Q: The target is a pyridoxamine 5'-phosphate oxidase N-terminal domain-containing protein from Actinomycetes, possibly just one domain: MTDDAVAAVIRASYVLLTTFKRDGSAVATPVWAVGDEAGLLIWTPRDTGKVKRIRRSGRVTVAPCTMRGRPTGAAVDAIAKILDTSGTLRVQEAMGRKYGWVGRTLLTLAVRRAGQDAVTGIRVDFVR

The starting design is an 87-residue minibinder: DEEVEYERAKLASAARSALPVLEEIKKKNDTEEVREVYDIVVEFLRDPESFKFDFDPSDEDDTVEGLKQLKFNIEMAIIKFLAEAAQ

Predicted starting complex, target first:
Amino acid sequence: MTDDAVAAVIRASYVLLTTFKRDGSAVATPVWAVGDEAGLLIWTPRDTGKVKRIRRSGRVTVAPCTMRGRPTGAAVDAIAKILDTSGTLRVQEAMGRKYGWVGRTLLTLAVRRAGQDAVTGIRVDFVR
Amino acid sequence: DEEVEYERAKLASAARSALPVLEEIKKKNDTEEVREVYDIVVEFLRDPESFKFDFDPSDEDDTVEGLKQLKFNIEMAIIKFLAEAAQ
Repeated sequence: MTDDAVAAVIRASYVLLTTFKRDGSAVATPVWAVGDEAGLLIWTPRDTGKVKRIRRSGRVTVAPCTMRGRPTGAAVDAIAKILDTSGTLRVQEAMGRKYGWVGRTLLTLAVRRAGQDAVTGIRVDFVR
Repeated sequence: DEEVEYERAKLASAARSALPVLEEIKKKNDTEEVREVYDIVVEFLRDPESFKFDFDPSDEDDTVEGLKQLKFNIEMAIIKFLAEAAQ
């Protein structure tokens, strides 16, 4: 794992998040992400298999990718954790800071329409 | 699979709503990322059952997850594009 690969993931808007089934097989999904100083914050629908898989095991890889899921950089080993309600709200705040007051307003409206429980935050910390 | 078809229908509905918004965004700010999202939406609406991800789902459960995630990503991309246009 290199600092350049970590930096590329932190800069990316989409990352290819690879989680693992019980039998060890990989499931990759392109997820919306925003970087912070220590790692990566992910905003994702709660009712998906990646959330179950991360609750069982936090071992993941992340790579920068396109929206369609084509990797654009090297995969990096990381530890993911599903956030509680307060942590999820903190990710929403981080998204708002990245995209300004218009983005914050639109995110708030989207969450009101979908319901606060429809989405969860995930914190990703890189392995050193 | 019934769940796959349900999620395709939800994504199709979201994509139909997204298309005119993406057309307006594209007029104002025709970037590579905007084009990528627009092209995905058009491709999906043309034939939802034939749509292929670039991250090869291995079974129907993974396909359901991919469809849910793609819908979410399109919705978030529109928010990003509108926010960027306002800056």

Where does it sit?

A: Its second and third helices and their connecting loop cover a site that includes the target's nonpolar W32, W43 and M67 and basic K21, K50, R53 and R68. No binder here has been made or tested; structures and outcomes alike are predictions. Swaps are always in the binder, and the partners they touch are the target's.

Q: Loop residue F55 touches A28 and P30, and I74 in helix 3 touches M67. If we swap F to I at position 55 and I to F at position 74, do we lose affinity?

A: No, predicted affinity is about the same, and the start remains the working design. I55 shifts to L16 and F74 keeps M67, so these nonpolar contacts seem adaptable.

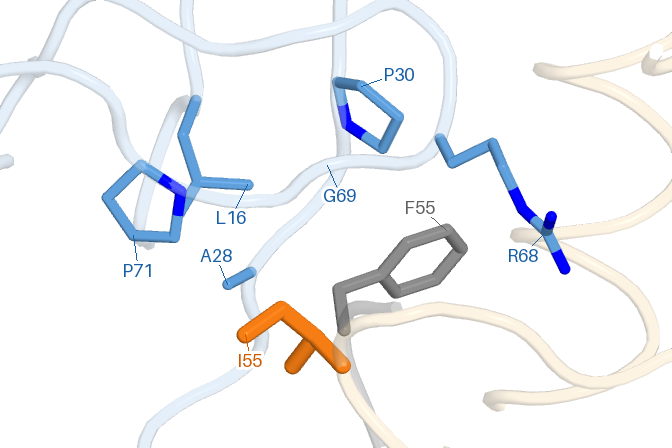
F to I at position 55, old side chain gray and new orange, with target L16, A28 and P30 in blue. Throughout, dashed lines are the polar contacts of just the one model drawn; some don't hold up in repeat predictions, and the text doesn't count them.

Q: In helix 3, E65 forms salt bridges with K50 and R53, and A86 touches V102. Would E to P at position 65 with A to G at position 86 compromise the hold?

A: Yes, severely, by prediction. P65 only grazes T48, G86 loses contact, and the binder's salt bridges to K21 go too. Proline removes the charge and may distort the helix.

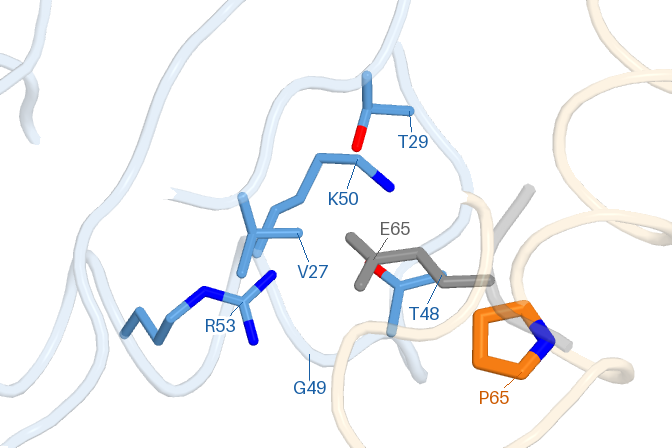
E to P at position 65, with target T48, K50 and R53.

Q: I40 in helix 2 touches M67 and R68; D62 in helix 3 pairs with K21 and touches V27. Is I to V at position 40 with D to E at position 62 harmful or helpful?

A: Helpful, the prediction suggests, and this becomes the working design. Both keep their partners, E62 also lies against K21, and binder F55 gains R68. Glutamate's reach may help, though neither swap is isolated.

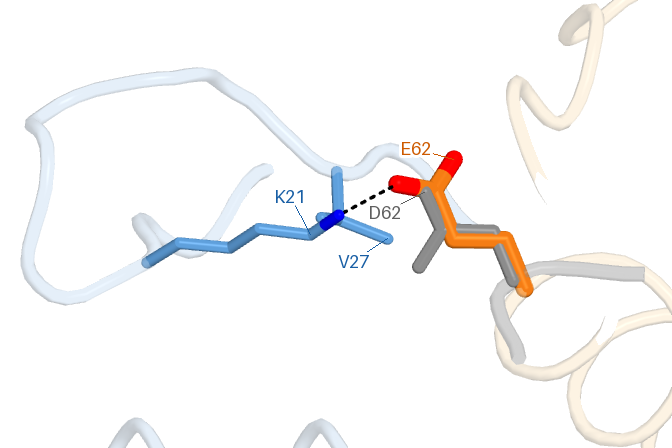
D to E at position 62, with target K21 and V27.

Q: Loop residue D59 pairs with K21; F72 in helix 3 touches W43, T44, P45 and V119. How should D to W at position 59 with F to W at position 72 rank?

A: Below the working design in predicted binding. W59 trades its salt bridge for A28 and T29, while W72 keeps its partners and hydrogen-bonds to W43's backbone. Lost charge or added bulk could be responsible.

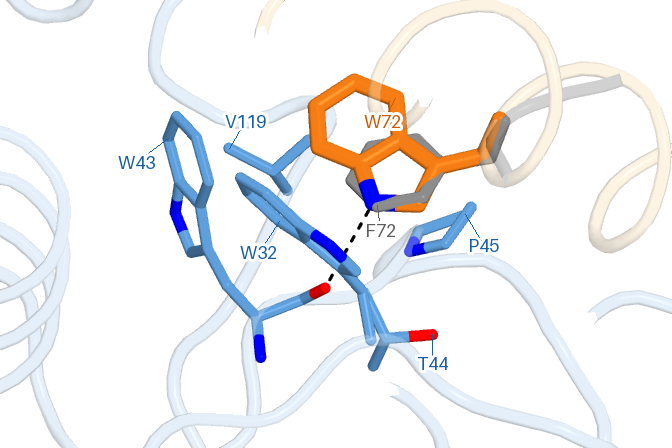
F to W at position 72, with target W43, T44, P45 and V119.

Q: V37 in helix 2 touches M67; Q69 in helix 3 touches V31 and hydrogen-bonds to T44 and K50. Should V to K at position 37 with Q to L at position 69 keep, gain or lose binding?

A: It is expected to lose a great deal. K37 touches Y14 and M67. L69 meets T29, P45 and K50 but cannot hydrogen-bond, probably leaving polar target groups unsatisfied.

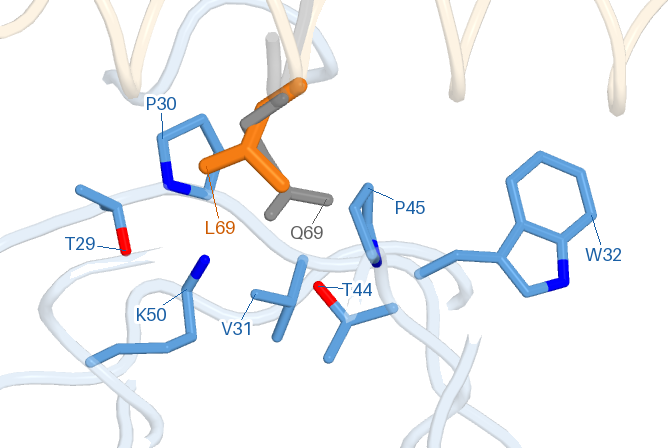
Q to L at position 69, with target T29, T44, P45 and K50.

Q: E43 in helix 2 pairs with R68, and A83 in helix 3 touches Y99. If we swap E to M at position 43 and A to Y at position 83, do we lose affinity?

A: Yes, predicted affinity falls. M43 touches R68 without a salt bridge. Y83 moves to V102 and G103, while binder L82 and A86 lose contacts, suggesting crowding.

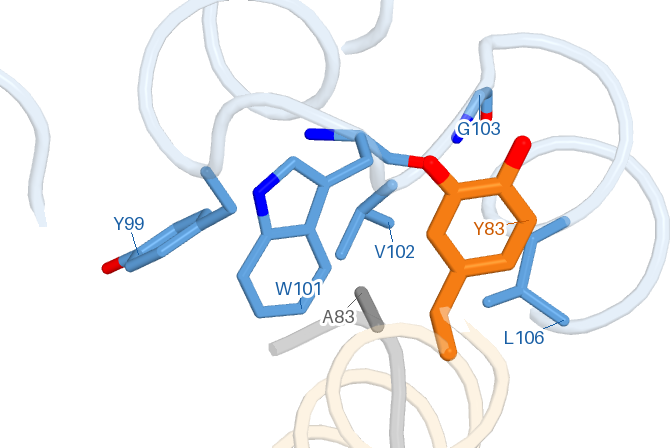
A to Y at position 83, with target Y99, V102 and G103.

Q: E36 in helix 2 touches T66 and hydrogen-bonds to M67's backbone. Would E to D at position 36, with A to M at position 83 beside Y99, compromise the hold?

A: Yes, the modelled hold weakens. M83 adds G103 and L106, but binder L82 loses L106. D36 has no lasting contact, probably being too short.

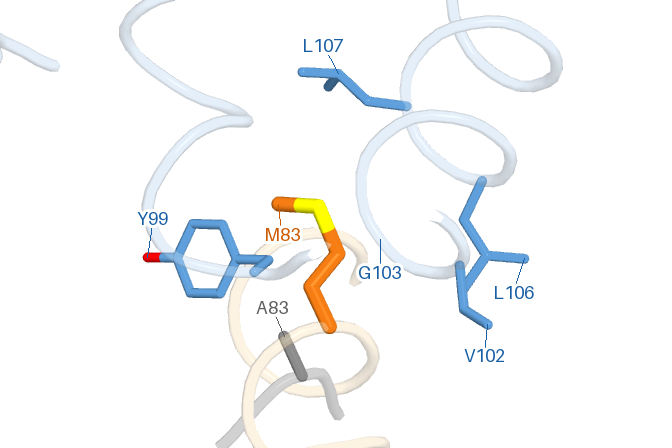
A to M at position 83, with target Y99, G103 and L106.

Q: M76 in helix 3 nestles among W32, W43, M95 and L107, and A83 still meets Y99. Is M to F at position 76 with A to I at position 83 harmful or helpful?

A: Harmful, as computed. F76 retains only W32 and L107, and I83 loses Y99. A rigid ring may fit less well than flexible methionine, and isoleucine may be too bulky.

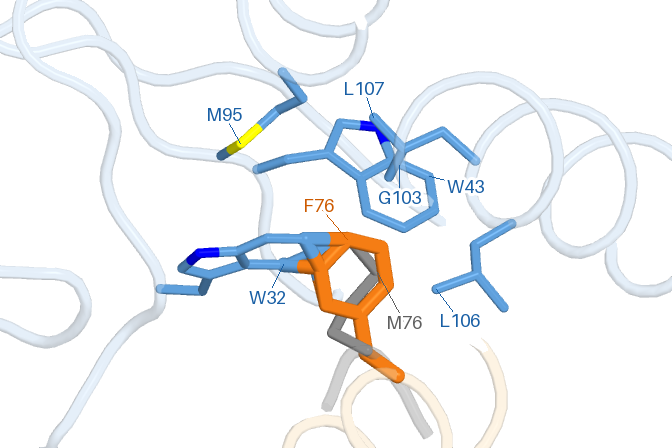
M to F at position 76, with target W32, W43, M95 and L107.

Q: E36 bonds to M67's backbone, and loop residue F51 touches R68. How should E to N at position 36 with F to N at position 51 rank?

A: Below the working design, by prediction. Neither asparagine holds a contact, and binder K52 loses its backbone bond to R68. The grip on that target loop probably loosens.

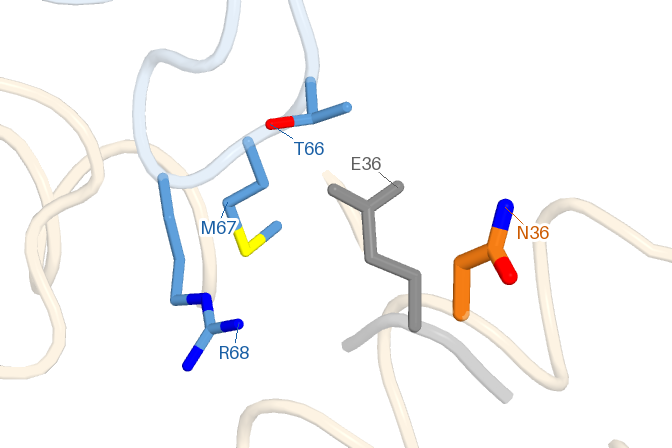
E to N at position 36, with target T66, M67 and R68.

Q: E62 pairs with K21, while A77 in helix 3 just brushes Y14 and W32. Should E to K at position 62 with A to V at position 77 keep, gain or lose binding?

A: A large loss is predicted. V77 settles against both rings, but K62 keeps only V27. A positive charge beside target K21 plausibly turns attraction into repulsion.

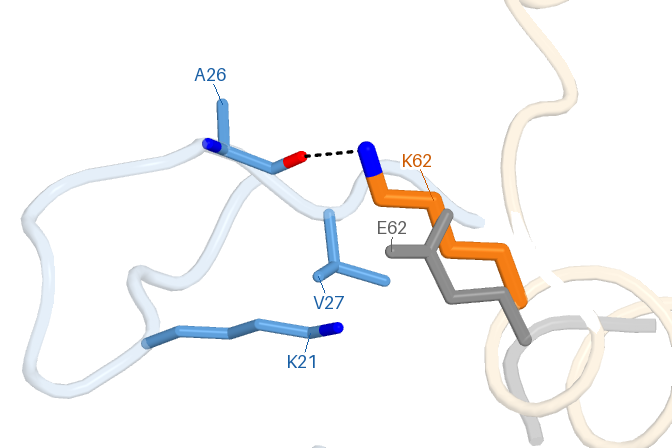
E to K at position 62, with target K21 and V27.

Q: E33 in helix 2 grazes S13 and Y14; F72 touches W43, T44, P45 and V119. If we swap E to F at position 33 and F to N at position 72, do we lose affinity?

A: No, we gain predicted affinity, and this becomes the working design. F33 lies against S13, Y14 and W32. N72 keeps P45 and hydrogen-bonds to W43's backbone. Binder E36 and N73 gain hydrogen bonds to Y14 and W32 respectively, though binder D54 loses its salt bridge to R68. Aromatic packing and polar bonds may both contribute; this round cannot separate them.

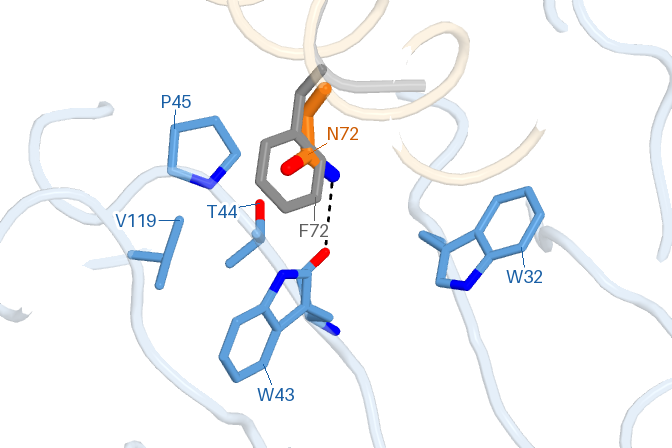
F to N at position 72, with target W43, T44, P45 and V119.

Q: D39 in helix 2 has no stable partner, and terminal Q87 skims Y99. Would D to E at position 39 with Q to N at position 87 compromise the hold?

A: Unlikely; the predicted hold stays about the same, and neither swap is kept. Neither new residue engages the target, which probably explains it.

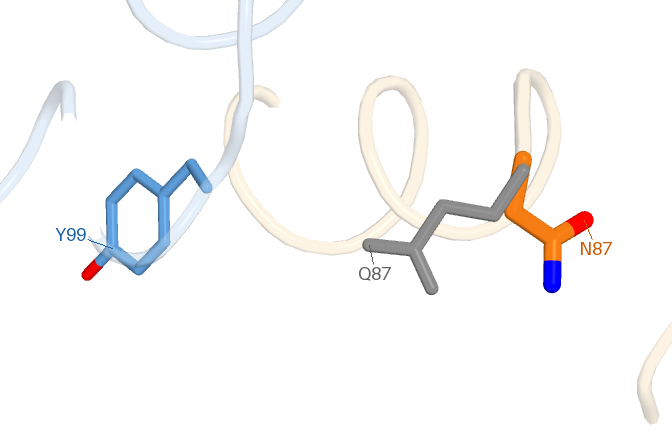
Q to N at position 87, with target Y99.

Q: E43 pairs with R68, and E62 with K21. Is E to D at position 43 with E to P at position 62 harmful or helpful?

A: Harmful, the prediction suggests. D43 keeps its salt bridge, whereas P62 loses K21 and V27, making proline the likelier cause.

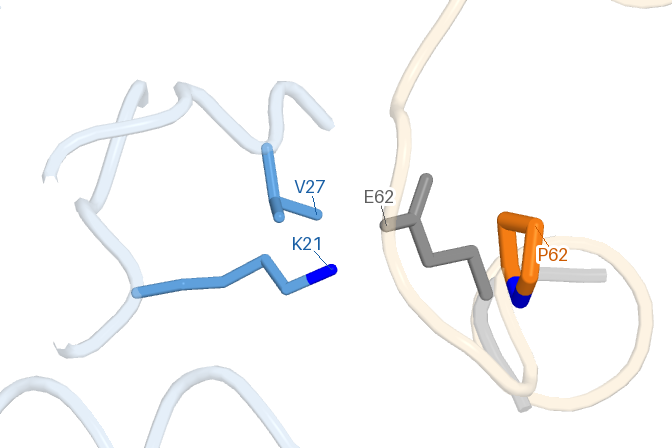
E to P at position 62, with target K21 and V27.

Q: D59 pairs with K21, and L70 in helix 3 touches M67. How should D to E at position 59 with L to F at position 70 rank?

A: Below the working design in computed binding. F70 keeps M67, but E59 loses K21 despite its charge, so length may matter in this loop.

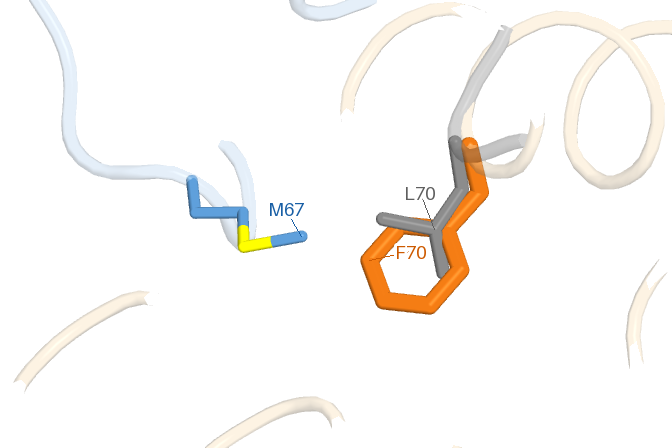
L to F at position 70, with target M67.

Q: E43 pairs with R68, and F55 now touches A28, T29 and P30. Should E to D at position 43 with F to V at position 55 keep, gain or lose binding?

A: It is expected to keep it, and the working design stays unchanged. D43 retains R68, and V55 finds L16, A28 and G69. Aspartate seems tolerated, further implicating proline in the previous round.

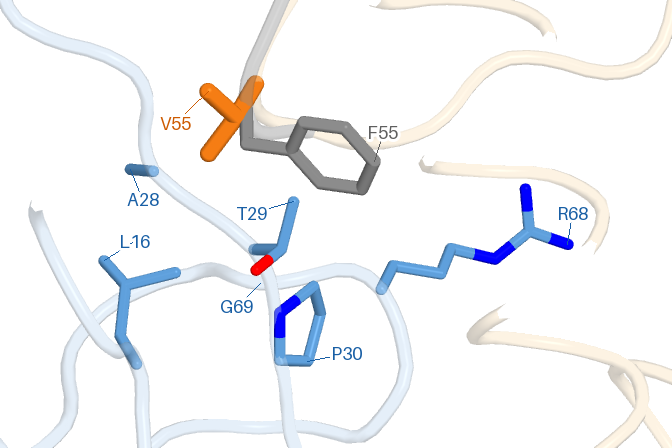
F to V at position 55, with target L16, A28, P30 and G69.

Q: E36 hydrogen-bonds to Y14 and M67, and E65 pairs with K50 and R53. If we swap E to L at position 36 and E to I at position 65, do we lose affinity?

A: Yes, predicted affinity falls steeply. The variant cannot be placed reliably, so its contacts are unknown. Removing both polar anchors is a plausible cause.

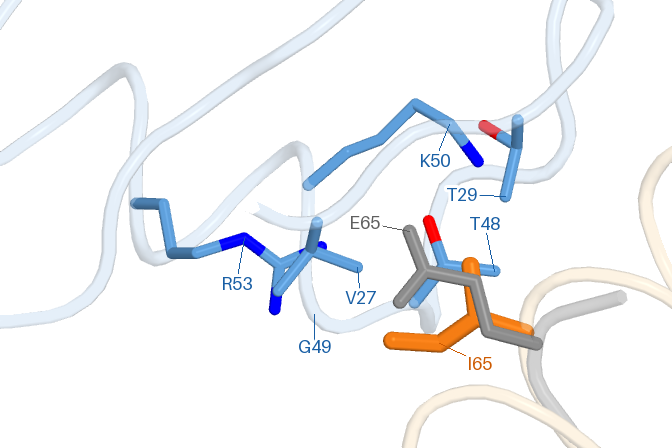
E to I at position 65, overlaid on the working design's pose, with target T48, K50 and R53.

Q: Which design is best overall?

A: The one carrying E to F at position 33, I to V at position 40, D to E at position 62 and F to N at position 72. It has a confidently modelled interface and ranks far above the start in predicted binding: DEEVEYERAKLASAARSALPVLEEIKKKNDTEFVREVYDVVVEFLRDPESFKFDFDPSDEDETVEGLKQLKNNIEMAIIKFLAEAAQ

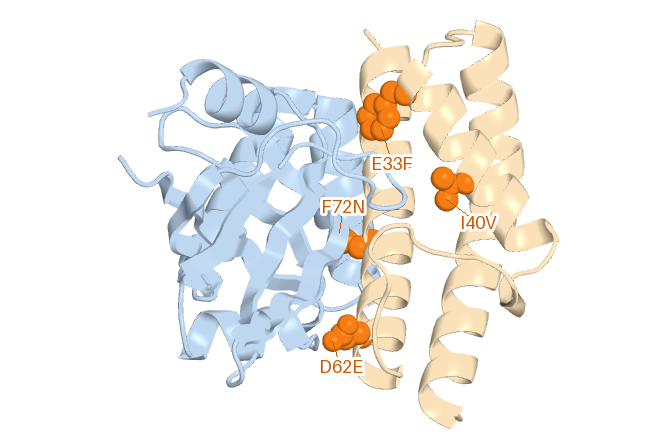
The final complex, target pale blue and binder pale orange, with side chains that differ from the start as orange spheres.

Q: What does this target want from a binder?

A: Swaps come in pairs, so individual preferences are inferred. The predictions favor acids facing the target's bases: D59 and E62 at K21, E65 at K50 and R53, and either acid at position 43 beside R68. They favor hydrogen bonds from binder E36, Q69, N72 and N73, an aromatic F33 against Y14 and W32, flexible M76 against the tryptophans, and small A83 beside Y99. Nonpolar residues surround target M67, and binder position 55 accepts several nonpolar shapes.

They disfavor removing or reversing those charges, shortening E36, putting proline at position 62 or 65, making the hydrogen-bonding residues nonpolar, and adding bulk at position 76 or 83.